Researcher: The target is HupD, a bacterial hydrogenase-related protein, with this sequence: MITVLGIGNILLSDEGLGVRTVEELQRRYEFPENVKVLDGGTLGIDLLYHIEGTEKLLIIDAVLGGKKPGTFYKIKNENVKKYFKSKVSMHELGIQEVLALLEVLEKPIKEIVVLGLEPKSLEVSTELTPEIQEKIPLLVEEALSQLKEWGVEVKEKSHEQC

The starting minibinder is: SEEEEEEEERENNKQMEFLARVFEKLMDKLAQTKNKKKRRRLLSLALIILRRMLRMVAEKKVDPRHRIIVYEYAQQYIKALQ

Predicted starting complex, target first:
């Protein structure tokens, strides 16, 4: 089982870019049965129930790496725990707690990759900044490339279905 | 529809059973753990699970026996705080 997970708050402008990327993936592509694509922005602790059994996890998130807005990041495996540890600052359940719970269940995820962009704005807004919006296609391409590396081929949906 | 309600209840019961297993595993690990910092972490995770179970039972979309079980879990948790 492979899981693609978008996280972030879509009410805080670029903080929601991970969820927005997953929305775009769902809109444009069909995924095989062994691949699950999730909007994690509303799941909280219920994420644990939905990702249990995942062997390879691809996370798409806004990454505060201290570089200029729009910078692309790819974070793998052992560095993922360090990344989420520095990000979680409040009492809110984060992906770090879910990963810890999976270890308690003796079902740890074998491979974890985080893809992301440096955000430009985290202000209250339901829209990505134009700079980040323009880079969502890059993030989509990087997600598809990672899936291909894991042996996943996806099918682009036939003609627009709107 | 009645079929949709039955399917939703079945799914809710699966999730309740999953959360119960997670809670029980956390409490078992807590009983084996003496390090104060690790105990505090386990208690924090267990509370997250317990609160989710309490919320699900309050919404009344689960088998009623879960209300009894979750109450017993809450008592077990409170004893572990002492």
């Amino acid at each position: 089982m492979i899981t693609v997970l978008g996280i972030g708050n879509i009410l805080l402008s670029d903080e929601g870019l991970g969820v927005r990327t997953v929305e775009e993936l769902q809109r444009r592509y069909e995924f095989p049965e062994n691949v699950k694509v999730l909007d994690g922005g509303t799941l909280g602790i219920d994420l644990l129930y939905h990702i249990e059994g995942t062997e390879k996890l691809l996370i798409i998130d806004a990454v505060l790496g201290g570089k200029k807005p729009g910078t692309f990041y790819k974070i793998k495996n052992e560095n993922v725990k360090k990344y989420f540890k520095s990000k979680v600052s409040m009492h809110e359940l984060g992906i770090q707690e879910v990963l810890a719970l999976l270890e308690v269940l003796e079902k740890p995820i074998k491979e974890i990759v985080v893809l992301g962009l440096e955000p430009k704005s985290l202000e209250v807004s339901t829209e990505l900044t134009p700079e980040i919006q323009e880079k969502i296609p890059l993030l989509v391409e990087e997600a598809l490339s990672q899936l291909k590396e894991w042996g996943v081929e996806v099918k682009e949906k036939s003609h627009e279905q709107c | 529809s009645e079929e949709e309600e039955e399917e939703e209840e079945r799914e809710n019961n699966k999730q309740m059973e999953f959360l119960a297993r997670v809670f029980e595993k956390l409490m078992d690990k807590l009983a084996q753990t003496k390090n104060k910092k690790k105990r505090r972490r386990l208690l924090s995770l267990a509370l997250i699970i317990l609160r989710r179970m309490l919320r699900m039972v309050a919404e009344k979309k689960v088998d009623p026996r879960h209300r009894i079980i979750v109450y017993e879990y809450a008592q077990q948790y409170i004893k572990a705080l002492q």

Modeller: All structures and effects on binding here are computed estimates, untested by experiment.

Researcher: The first trial makes E11→L, F18→M and K25→Y in the binder's first helix. Is the variant tighter or looser than the start?

Modeller: Far looser, by prediction. Binder E11 originally hydrogen-bonds to target Y49, F18 rests on target L48, Y49 and E52, and K25 only grazes the target. Leucine cannot make that hydrogen bond, but the variant has no reliable placement, so the cause is unclear.

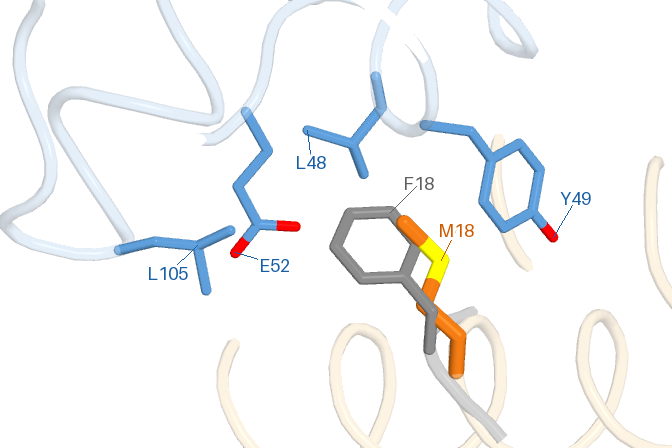
F18→M near target L48, Y49, E52 and L105, with the old side chain gray, the new one orange and target residues blue. Only one of the repeated predictions is pictured each time, with dashes for its possible hydrogen bonds; the description keeps to bonds found in a majority of the models.

Researcher: Do E11→D, K25→Q and L26→M, in the same helix, strengthen binding?

Modeller: No, predicted binding weakens. Aspartate has less reach toward target Y49, and methionine is more flexible than the leucine lying against target L101 and V104. Either might matter, but the modelled complex is too uncertain to say.

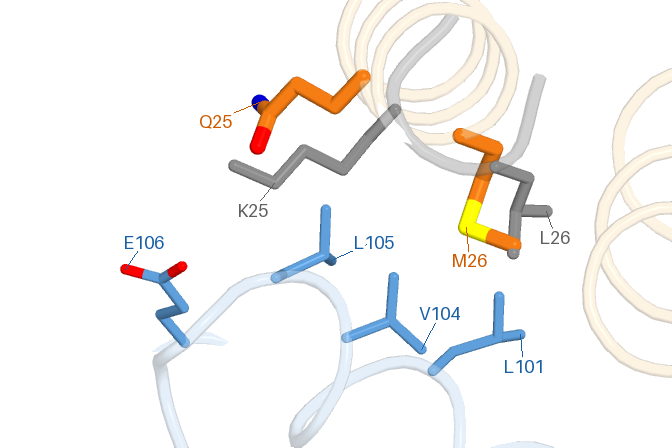
L26→M and K25→Q near target L101, V104, L105 and E106.

Researcher: How would you categorise L19→F in helix 1, N35→D in a loop, S44→Y in helix 2 and V70→T in helix 3?

Modeller: As predicted to enhance affinity. None of the old residues holds a steady target contact. Now Y44 lies against target E97 and hydrogen-bonds to it, while F19 brushes target I45 and D46. Binder Q15 loses its hydrogen bond to target D46, and D35 and T70 make no lasting contact. The longer reach of the aromatic side chains plausibly helps, though neither is tested alone. All four mutations enter the running best.

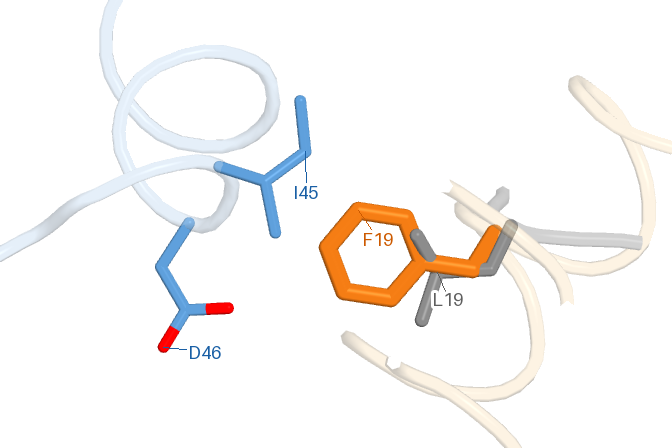
L19→F near target I45 and D46.

Researcher: Could Q15→I and F18→L, in helix 1, weaken the interaction?

Modeller: Unlikely; they are expected to strengthen it. I15 keeps the contact with target Y49, offering its ring a nonpolar surface. L18 retains target L48 and Y49, exchanging E52 for L105. Nearby, binder F19 settles against target L48 and binder R21 forms a salt bridge with target E52, though some polar contacts elsewhere disappear. A better hydrophobic fit may explain the gain. Both mutations carry forward.

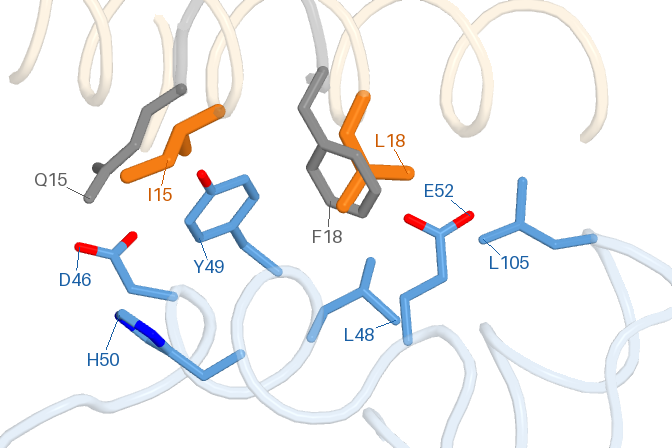
F18→L and Q15→I near target L48, Y49, E52 and L105.

Researcher: Is binding tighter or looser with R41→H and I48→L in helix 2, plus H66→F in helix 3?

Modeller: Neither; predicted affinity roughly matches the running best, which stays. Binder position 48 keeps target E97 but loses I45. Position 41 only skims the target and 66 has no steady contact, so little changes at the interface.

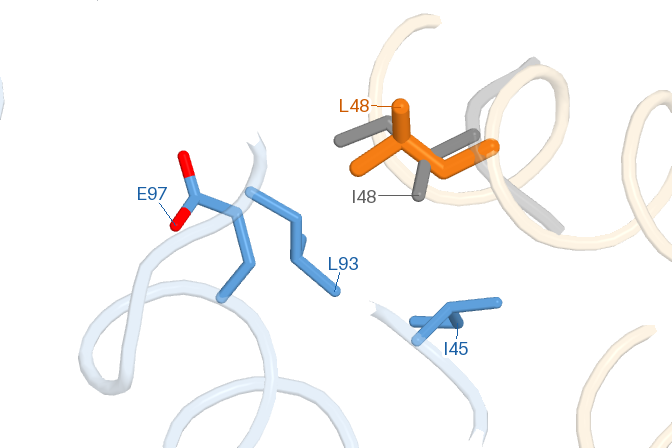
I48→L near target I45, L93 and E97.

Researcher: Do V22→T and L26→I in helix 1, with R41→H, bring stronger binding?

Modeller: No, modelled binding is about the same. Threonine, shaped much like valine, still meets target L105. I26 touches target L101 and V104 more lightly than leucine does, and H41 remains peripheral. None is kept.

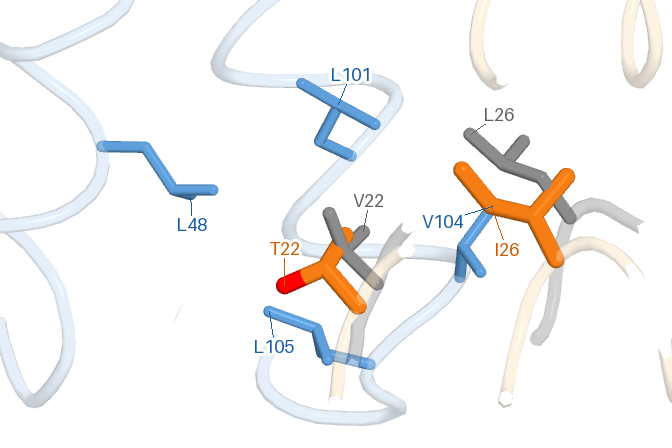
V22→T and L26→I near target L48, L101, V104 and L105.

Researcher: Which category fits K14→G and Q32→A in helix 1, together with I48→L?

Modeller: Affinity-enhancing, in the prediction. Binder L48 trades target I45 for L93 and keeps E97. Glycine gives up most of the lysine's contact with target Y49, and position 32 has no steady contact either way. Leucine suits a helix and a nonpolar partner, but I48→L brings no gain in the fifth trial's combination, so these contacts leave the improvement unexplained. All three join the running best.

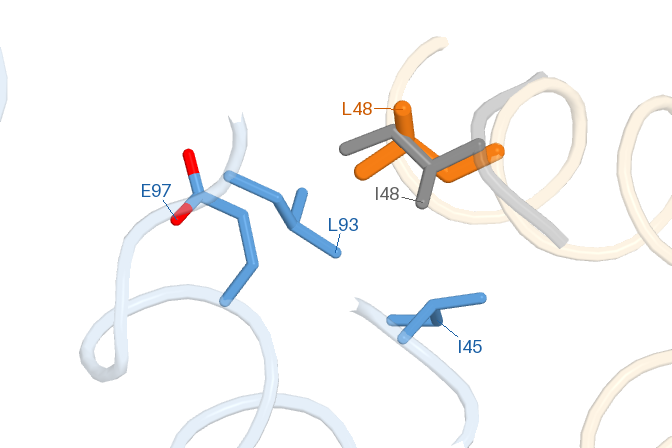
I48→L beside target I45, L93 and E97.

Researcher: Could F19→W, K25→R and L26→I in helix 1, with I49→E in helix 2, weaken the interaction?

Modeller: Yes, a large loss is predicted, with no dependable binding arrangement. In the running best, F19 sits against target I45 and L48, K25 and L26 against target V104, and I49 against target L101. Tryptophan may be too bulky, and glutamate would put a charge against a hydrophobic side chain. L26→I, tolerated earlier, is less suspect.

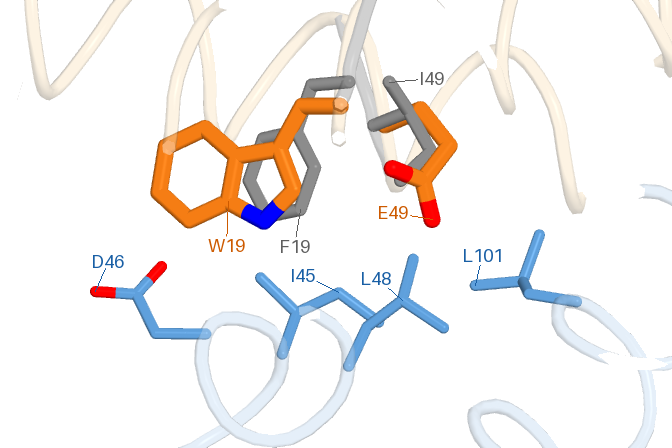
F19→W and I49→E, overlaid on the earlier design's pose, near target I45, D46, L48 and L101.

Researcher: Tighter or looser with E11→N and I15→M in helix 1, and L45→Q and R52→Q in helix 2?

Modeller: Much looser, as modelled. Binder E11 by now hydrogen-bonds to target H50, and asparagine loses that. M15 keeps target Y49 and adds D46. Q45 loses target E97 and sets a polar group against L101. Q52 reduces the salt bridge with target D46 to a hydrogen bond, and binder Y44 loses its bond to target E97. The damage may well be shared.

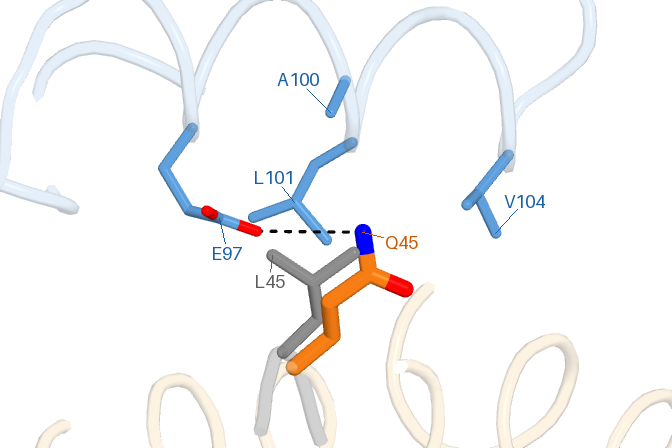
L45→Q near target E97, A100, L101 and V104.

Researcher: Do E11→T, L48→P and R52→A give stronger binding?

Modeller: No, computed binding weakens sharply, and the binder's placement is uncertain. Proline probably disrupts helix 2 where it meets target L93 and E97. Alanine cannot pair with target D46, and threonine may fall short of target H50.

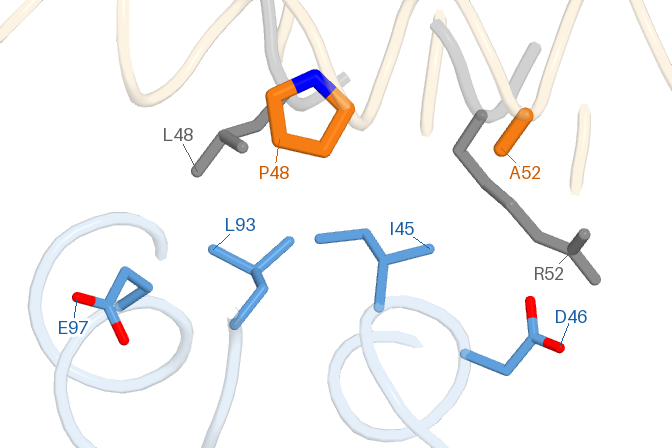
L48→P and R52→A near target I45, D46, L93 and E97.

Researcher: How do you classify F19→L with H66→F?

Modeller: As strongly affinity-reducing, by prediction. The phenylalanine at 19 covers target I45 and L48, whereas leucine only brushes I45. Position 66 still has no steady contact, and H66→F is tolerated in the fifth trial, so losing the ring at 19 is the likelier cause.

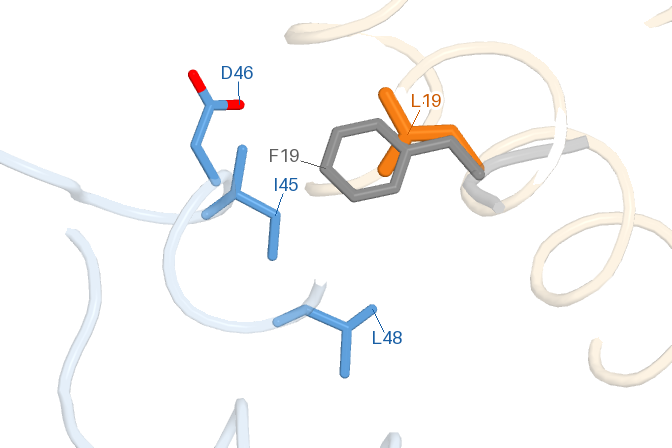
F19→L near target I45, D46 and L48.

Researcher: Might G14→V, R21→E and L26→Y, all in helix 1, weaken the interaction?

Modeller: Yes, the prediction is far worse and gives no trustworthy arrangement. Glutamate removes the salt bridge to target E52, tyrosine may crowd target V104, and valine adds bulk beside target Y49. This trial cannot separate those possibilities.

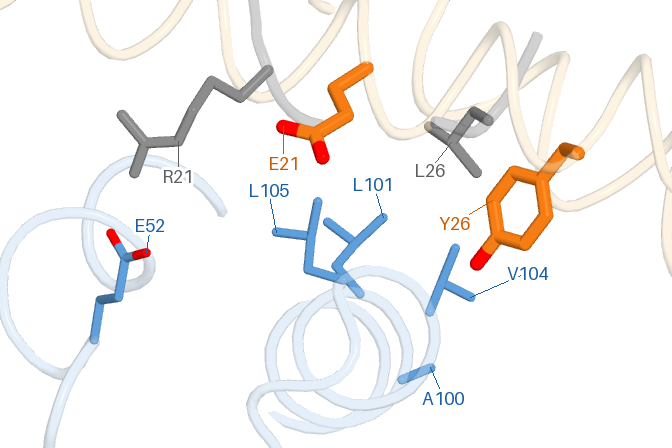
L26→Y and R21→E near target E52, L101, V104 and L105.

Researcher: Is the variant with E11→I, R21→E and V22→T tighter or looser?

Modeller: Neither; its predicted affinity is close to the running best's. I11 loses the hydrogen bond to target H50, E21 exchanges the bridge to target E52 for contact with L105, and T22 keeps target L101 and L105 but loses V104. Those polar links look dispensable, which shifts suspicion in the previous trial toward G14→V or L26→Y.

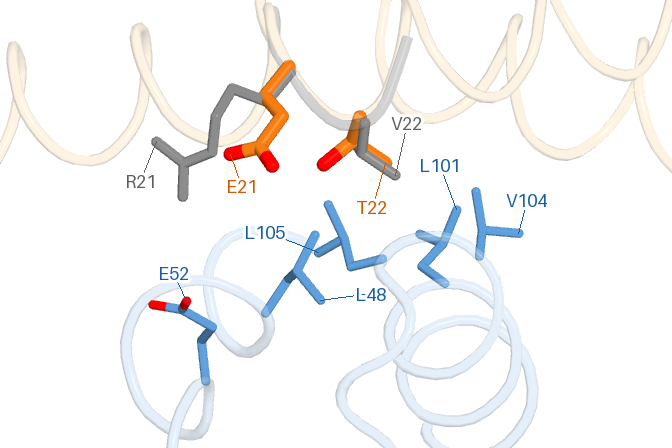
V22→T and R21→E near target L48, E52, L101, V104 and L105.

Researcher: Do G14→K, D35→N, R41→K and R52→N strengthen binding?

Modeller: No, it is expected to weaken greatly. K14 regains contact with target Y49, loop residue 35 stays clear, and K41 loses the arginine's marginal contacts. N52 still meets target I45 but, being short and neutral, forms no salt bridge with D46. That seems the likeliest cost, though it is not isolated.

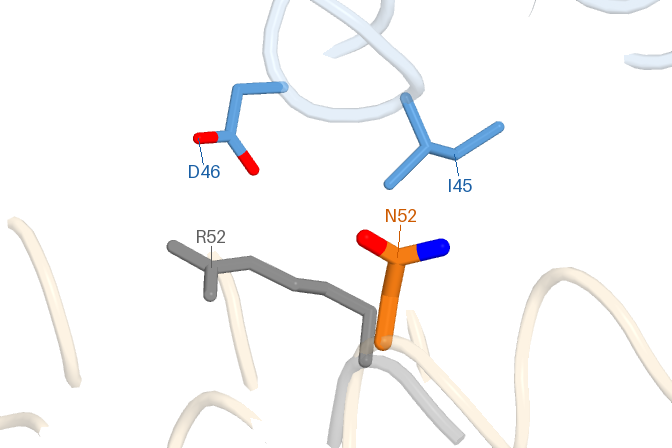
R52→N near target I45 and D46.

Researcher: How would you categorise K36→P and R41→H, both in helix 2?

Modeller: Affinity-neutral, as predicted. Position 36 has no steady target contact and lies at the helix's start, where proline is often accommodated. H41 grazes only target A100, where arginine also skims Q96 and E97, and the difference appears unimportant.

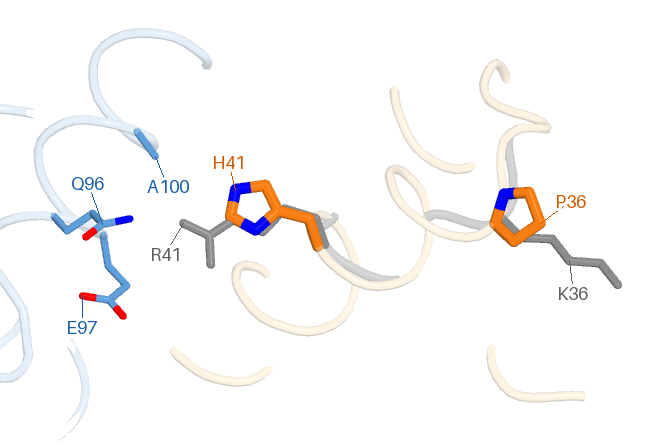
R41→H and K36→P, with target Q96, E97 and A100.

Researcher: Could R21→E and V22→T by themselves weaken the interaction?

Modeller: Unlikely; predicted binding stays similar. Both residues again lie against target L105. Losing the bridge to target E52 may be offset by removing the arginine's positive charge from beside target K107. Since the result is alike with or without E11→I, that mutation seems to matter little.

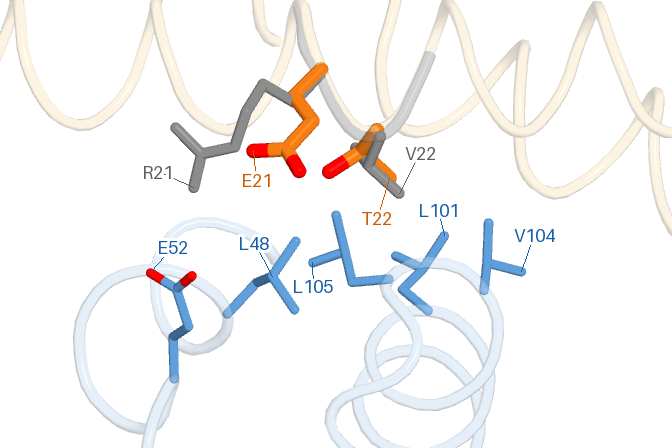
V22→T and R21→E beside target L48, E52, L101, V104 and L105.

Researcher: Tighter or looser with K29→R in helix 1 and R52→M?

Modeller: Far looser, according to the prediction. R29 keeps the contact with target V104 and adds a hydrogen bond to its backbone. M52 preserves the contact with target I45 but has no charge for D46. Every replacement of R52 accompanies a large predicted loss, which implicates the salt bridge, although other mutations are always present.

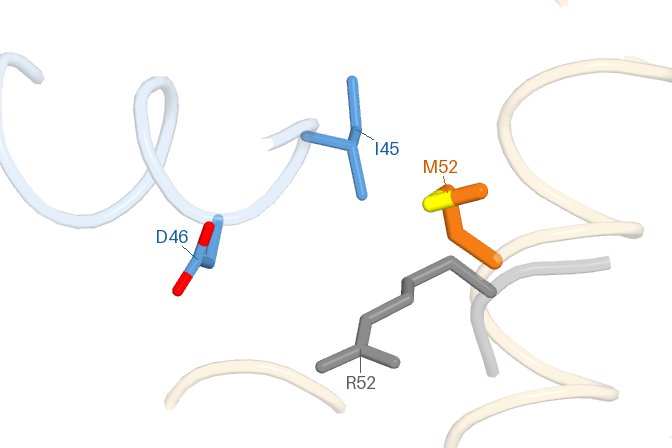
R52→M near target I45 and D46.

Researcher: Which design is best overall, and what does this target want?

Modeller: The seventh trial's design, which also carries the third and fourth trials' mutations, has a confidently modelled interface and is predicted to bind far better than the start: SEEEEEEEERENNGIMELFARVFEKLMDKLAATKDKKKRRRLLYLALLILRRMLRMVAEKKVDPRHRIITYEYAQQYIKALQ

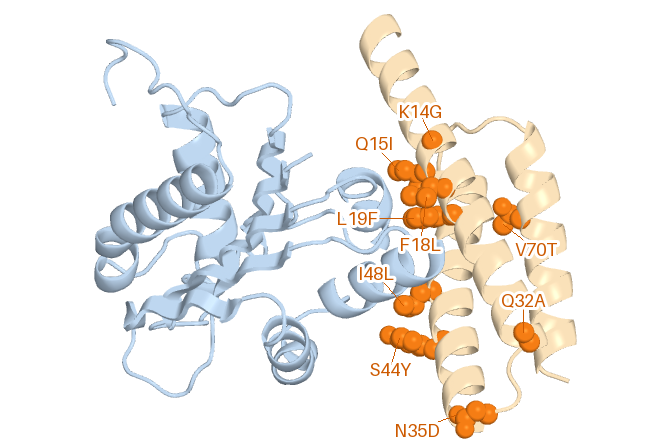
The final complex, with the target pale blue, the binder pale orange and side chains that differ from the start as orange spheres.

Modeller: The predictions favor a hydrophobic face on the binder's first two helices, supported by polar links to target acids. The best-supported choices are phenylalanine at 19, against target I45 and L48, and arginine at 52, paired with target D46. Less individually certain are medium-sized aliphatic residues: I15 and L18 against target Y49, L26 against target V104, L45 and I49 against target L101, and binder L48 against target L93. Tyrosine at 44 supplies a hydrogen bond to target E97.

Binder positions 11, 21, 36 and 41 tolerate some change, and 22 accepts valine or threonine. The predictions, all from combined mutations, argue against a neutral residue at 52, leucine or tryptophan at 19, polar side chains at 45 or 49, a bulky ring at 26 and proline in the middle of helix 2.